# Antibody variants against a DUF6894 domain-containing protein

The target is a DUF6894 domain-containing protein from Methylobacterium.

Target sequence: MPRYFFDVHDGGPEFDDTGTELAGPDESYAKARSLLPDIAREEIPRNGDHRTFTVLVKDENGQPVYSATLTYAGIRLQR

Starting antibody Fv, numbered sequentially along each chain: VH: QVQLVQSGAEVKKPGASVKVSCKAFGYFAAIDKIHWVRQAPGQGLEWVGWINHDNGGTNYAQKFQGRVTMTRDTSISTAYMELSRLRSDDTAVYYCARNLFYKKRLDIWGQGTMVTVSS VL: DIQMTQSPSSVSASVGDRVTIACRASESINNYLNWYQQRPGKAPQLLIYAASSLESGVPSRFSGSGSGTDFTLTINSLQPEDFATYYCQQGYTLRFTFGGGTKLEIK

All structures and outcomes described here are model predictions, not experimental results.

1. Predicted affinity for the target is reduced after heavy-chain F101Y, in CDR-H3. Phe101 lies against a hydrophobic patch formed by target Val8, Leu35 and Ile39, of which tyrosine keeps only Leu35. Heavy-chain Tyr102 also loses its hydrogen bond to target Glu43, although light-chain Leu94 gains contact with target Asp17. In this setting, the more polar ring appears to give up packing without enough in return. The starting design remains the reference, the best design so far.

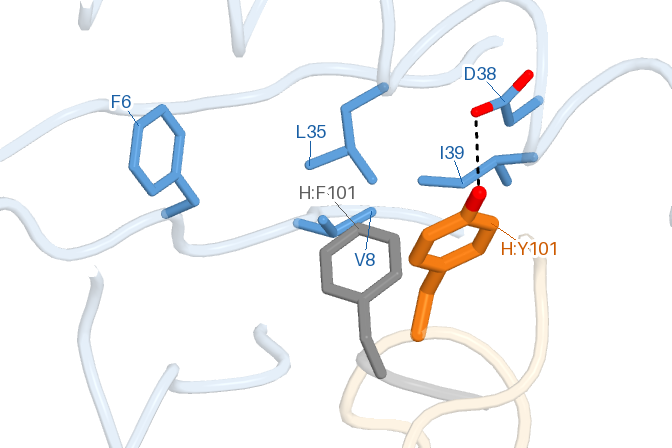
Heavy-chain F101Y, with the old side chain in gray, the new one in orange, and target Phe6, Val8, Leu35, Asp38 and Ile39 in blue. The close-ups each come from a single predicted structure, whose polar contacts are dashed; the text counts only contacts that most of the models share.

2. Once heavy-chain Y27D is in the sequence, affinity is expected to be lower. In CDR-H1, Tyr27 hydrogen-bonds to target Asp38 and rests against target Arg41. The aspartate cannot be placed reliably, so its contacts are uncertain. A short carboxylate plausibly lacks the reach and surface of the ring, and Asp38 may repel it.

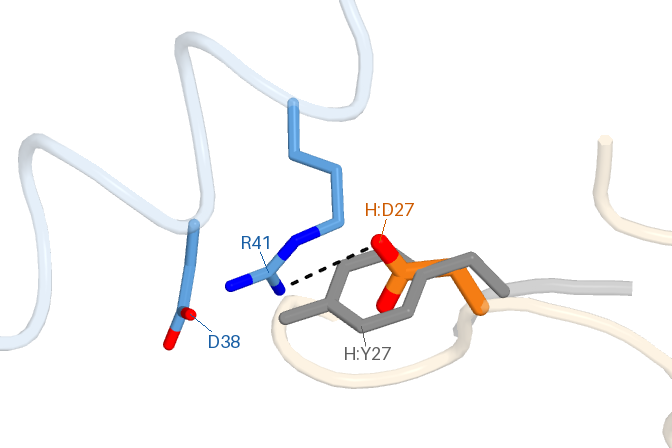
Heavy-chain Y27D, with target Asp38 and Arg41.

3. Heavy-chain D107S weakens predicted binding. Asp107, in CDR-H3, forms a salt bridge with target Arg46 while lying near the like charge of target Glu42. The position of the serine is uncertain, but a neutral side chain cannot keep that bridge. The result suggests that the attraction to Arg46 outweighs the repulsion from Glu42.

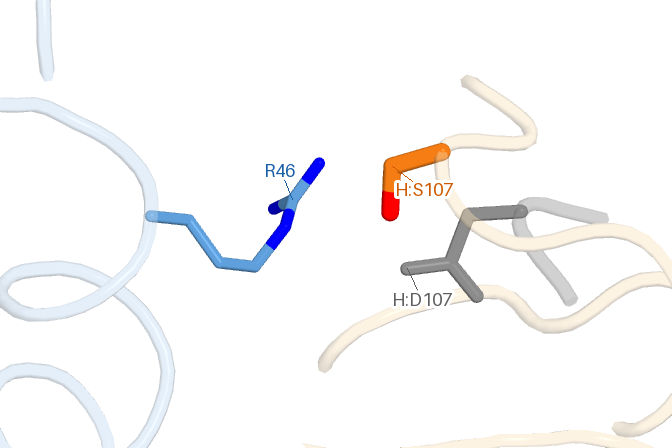
Heavy-chain D107S, with target Arg46.

4. Introduced into the reference, heavy-chain F101M produces a computed loss in binding. Methionine holds on to target Leu35 but lacks the contacts that phenylalanine makes with target Val8 and Ile39. Hydrophobic character alone seems insufficient here, perhaps because a flexible chain covers the patch less well than a broad, rigid ring.

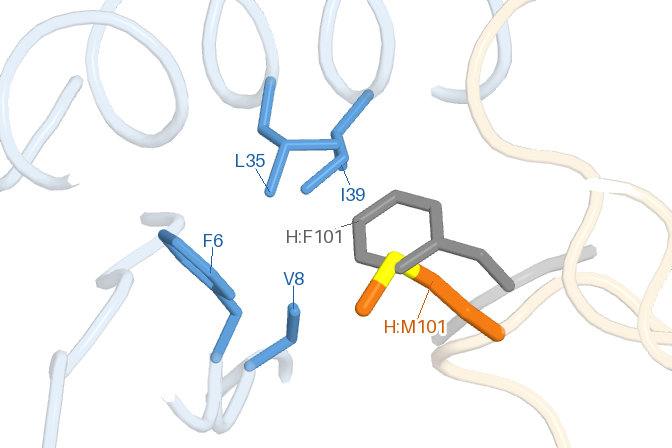
Heavy-chain F101M, with target Phe6, Val8, Leu35 and Ile39.

5. Modelled affinity after light-chain Y92R is about the same. Tyrosine and arginine alike only graze target Asp17 from this CDR-L3 position. The new positive charge forms no salt bridge, and merely being near an acidic residue seems to count for little. The change is not kept.

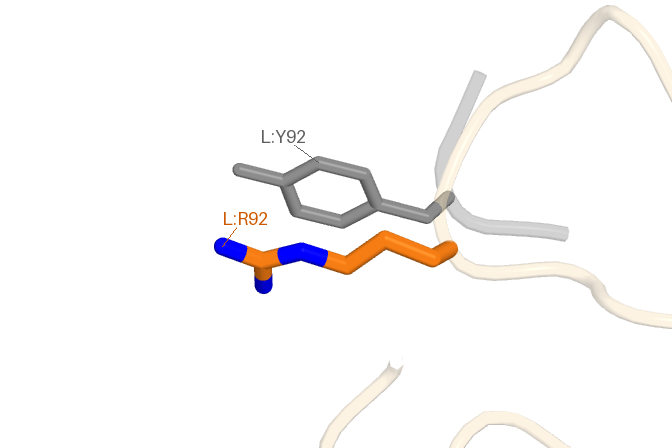
Light-chain Y92R, with no target residue near enough to be drawn.

6. With heavy-chain A30N in the sequence, affinity is predicted to be higher. This CDR-H1 residue makes only glancing contact with target Asp38 before and after, and the differences lie elsewhere. Heavy-chain Ile31 now packs against Asp38, and heavy-chain Asp54, in CDR-H2, forms a salt bridge with target Lys31. Heavy-chain Phe101 trades target Ile39 for target Phe6. The benefit therefore looks indirect, possibly a shift in how the loops sit on the target. This variant becomes the reference.

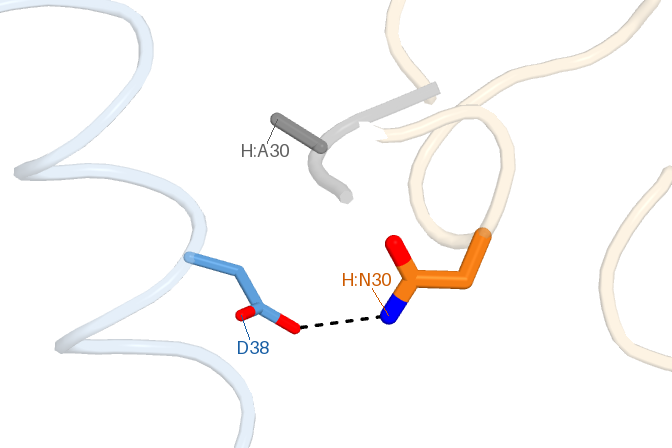
Heavy-chain A30N, with target Asp38 and the old binder superimposed on the new pose.

7. Heavy-chain D32T improves computed binding. Neither side chain keeps a stable contact with the target from this CDR-H1 position, so the contacts do not explain the gain. Removing a negative charge could ease the approach to a largely acidic site, or threonine could favor a useful loop shape. The change joins A30N in the reference.

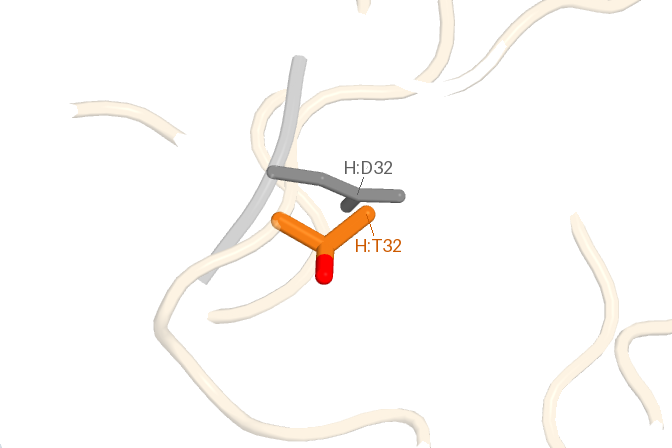
Heavy-chain D32T, with no target residue close enough to appear.

8. Introduced together, heavy-chain F28G+L100K produce a predicted loss in binding. Position 28, in CDR-H1, has no lasting target contact either way. In CDR-H3, Lys100 keeps the leucine's packing against target Glu42 and adds a salt bridge to target Glu43. Heavy-chain Lys103, however, gives up Glu43 and pairs with target Asp10, so Glu43 has simply changed partners. Glycine may also loosen CDR-H1, but the effects of the two changes cannot be separated. Neither is kept.

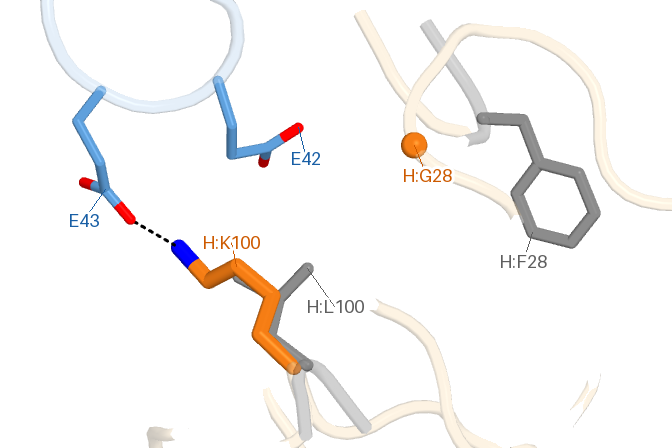
Heavy-chain F28G+L100K, with target Glu42 and Glu43.

9. Expected affinity after heavy-chain R98S is greatly reduced. Arg98, at the base of CDR-H3, forms a salt bridge with target Glu42 despite the nearby positive charge of target Arg46. Serine has no stable hold on the target. Heavy-chain Tyr102 also loses its hydrogen bond and packing with target Glu43, and heavy-chain Lys103 comes near the like charge of Arg46. The arginine appears to anchor the loop to this helical part of the target, and it stays in the reference.

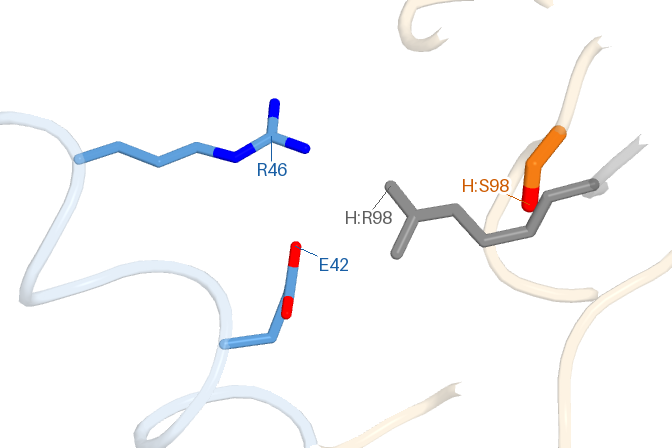
Heavy-chain R98S, with target Glu42 and Arg46.

10. Once heavy-chain F101Y + light-chain F96W are in place, modelled affinity is higher. Phe101 in the reference touches target Phe6, Val8 and Leu35. Tyr101 keeps Phe6 and Leu35, exchanges Val8 for target Asp16, and hydrogen-bonds to the backbone of Phe6. Light-chain position 96, in CDR-L3, makes no persistent target contact with either ring. Unlike in variant 1, the tyrosine has a polar partner, which may repay the cost of taking its hydroxyl out of water. The difference could come from light-chain Trp96 or from the CDR-H1 changes adopted in between, so neither new change can be credited alone. Both are carried forward.

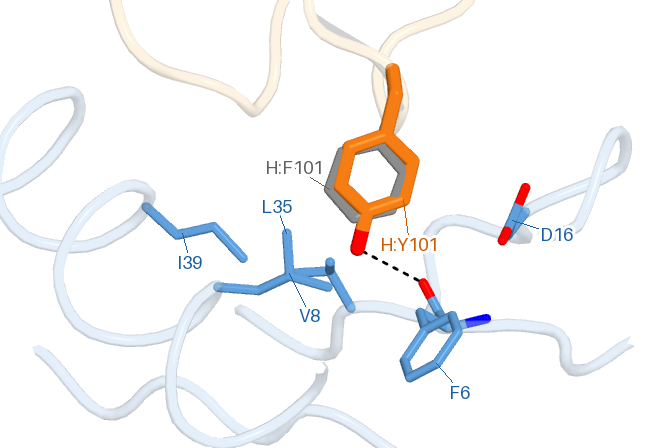
Heavy-chain F101Y, with target Phe6, Val8, Asp16, Leu35 and Ile39.

11. Heavy-chain R98N severely weakens predicted binding. The change removes the arginine that pairs with target Glu42, and the asparagine has no dependable placement. Like serine, it is polar but short and neutral, which suggests that hydrogen-bonding ability cannot replace the reach and charge of arginine. The reference is unchanged.

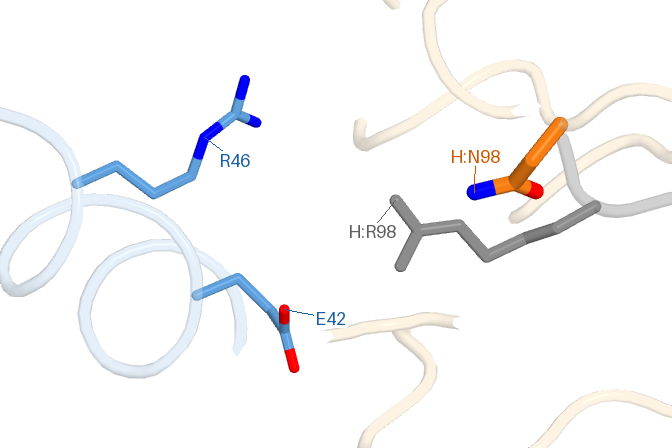
Heavy-chain R98N, with target Glu42 and Arg46.

12. Introduced into the reference, heavy-chain I31N produces a large loss in computed binding. Ile31 packs against target Asp38 and Ile39, whereas asparagine touches target Leu35 and hydrogen-bonds to Asp38. The rest of CDR-H1 rearranges its contacts: Tyr27 loses target Asp38 and Arg41, Ala29 leaves Asp38, and Phe28 takes up Arg41. Heavy-chain Arg105 also gains a salt bridge to target Glu14. The new contacts apparently fail to make up for a branched nonpolar side chain that helps seat the loop on the helix. Isoleucine is retained.

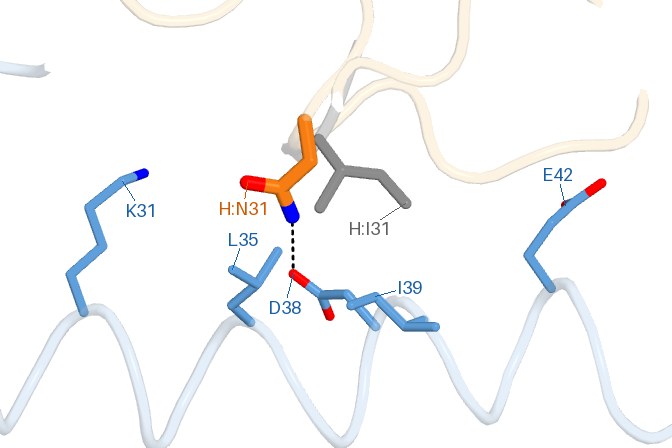
Heavy-chain I31N, with target Lys31, Leu35, Asp38, Ile39 and Glu42.

13. Predicted affinity after heavy-chain N55A is essentially unchanged. Both residues merely brush target Thr20 from CDR-H2, so the amide probably contributes little. Heavy-chain Tyr101 picks up contact with target Val8, with no evident net benefit. The reference keeps asparagine.

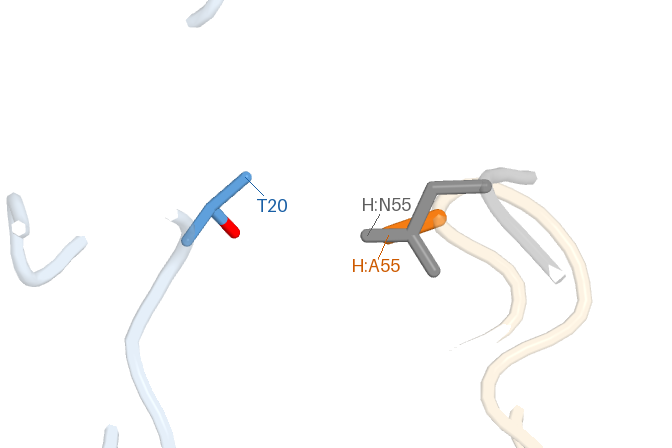
Heavy-chain N55A, with target Thr20.

14. With heavy-chain R105Y in the sequence, affinity is expected to be higher. Arg105 pairs with target Glu14 in the starting design, but it has no consistent target contact in the current reference, and neither does the tyrosine. Its CDR-H3 neighbors make the gains: Tyr102 packs against Glu14, and Lys103 forms a salt bridge with it. Removing a charge from a strongly basic loop may let these residues settle against the target strand. This variant becomes the reference.

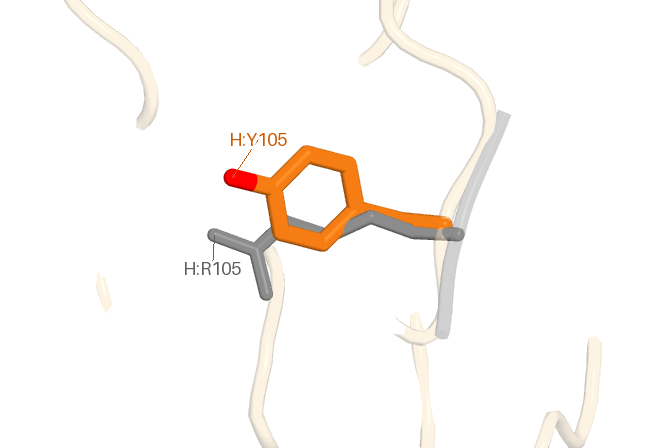
Heavy-chain R105Y, with no target residue near enough to be shown.

15. Heavy-chain R98S, now made in the updated reference, sharply weakens modelled binding. The salt bridge to target Glu42 again disappears, and serine forms no stable contact in its place. Heavy-chain Leu100 gains packing with target Glu43 and heavy-chain Tyr102 a hydrogen bond to target Asp10, but heavy-chain Lys103 approaches the like charge of target Arg46. In CDR-H1, Tyr27 and Ala29 lose their contacts with target Asp38, and Lys33 its hydrogen bond to target Thr18. Arg98 thus seems to support contacts beyond its own loop, and the change is not kept.

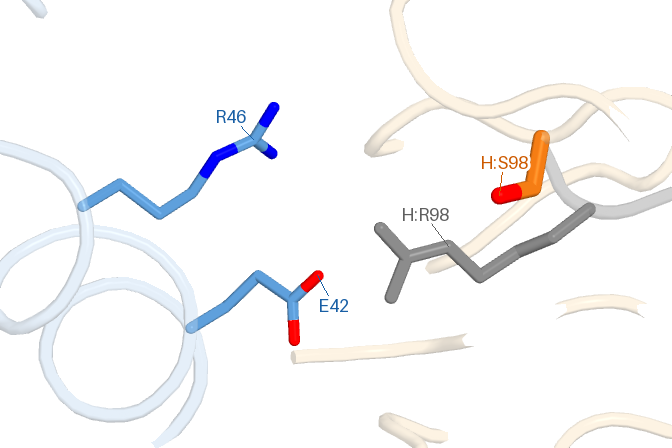
Heavy-chain R98S, with target Glu42 and Arg46.

The best design overall is variant 14, which carries heavy-chain A30N+D32T+F101Y+R105Y and light-chain F96W. It is predicted to bind far better than the start, and its interface is modelled with confidence.

Final sequence: VH: QVQLVQSGAEVKKPGASVKVSCKAFGYFANITKIHWVRQAPGQGLEWVGWINHDNGGTNYAQKFQGRVTMTRDTSISTAYMELSRLRSDDTAVYYCARNLYYKKYLDIWGQGTMVTVSS VL: DIQMTQSPSSVSASVGDRVTIACRASESINNYLNWYQQRPGKAPQLLIYAASSLESGVPSRFSGSGSGTDFTLTINSLQPEDFATYYCQQGYTLRWTFGGGTKLEIK

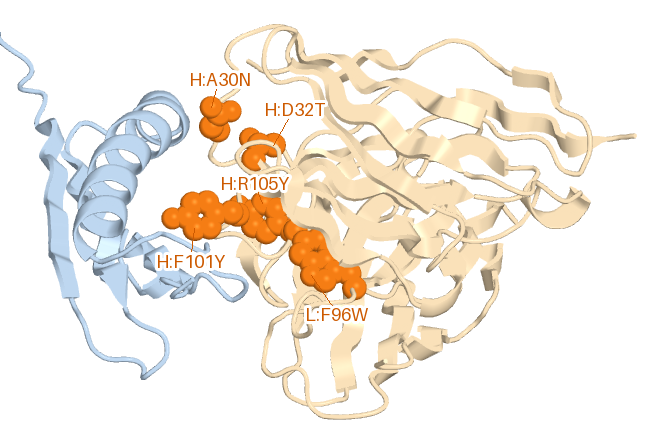
The final complex, with the target in pale blue, the binder in pale orange, and the side chains that differ from the start as orange spheres.

Against this target, the predictions favor a binder whose heavy chain carries most of the interface. The strongest preferences are for a long, positive arginine at heavy-chain 98, paired with target Glu42, and a nonpolar isoleucine at heavy-chain 31, against target Asp38, Ile39 and Glu42. Heavy-chain 27 favors a tyrosine that spans target Asp38 and Arg41. Heavy-chain 101 favors an aromatic ring beside target Leu35, with tyrosine succeeding only in the combination where it hydrogen-bonds to the backbone of target Phe6.

Around these, heavy-chain Tyr102 covers target Val8, Glu14 and Ile39 and hydrogen-bonds to Glu43, while heavy-chain Asp54 and Lys103 pair with target Lys31 and Glu14, although none of the three is varied directly. Neutral polar residues at heavy-chain 30 and 32 and tyrosine at 105 appear to help indirectly.

The predictions disfavor short neutral residues at heavy-chain 98, asparagine at 31, aspartate at 27, methionine at 101 and, at least in the starting design, serine at 107. They also caution against adding a hydrogen bond or salt bridge at the expense of contacts that neighboring residues already make.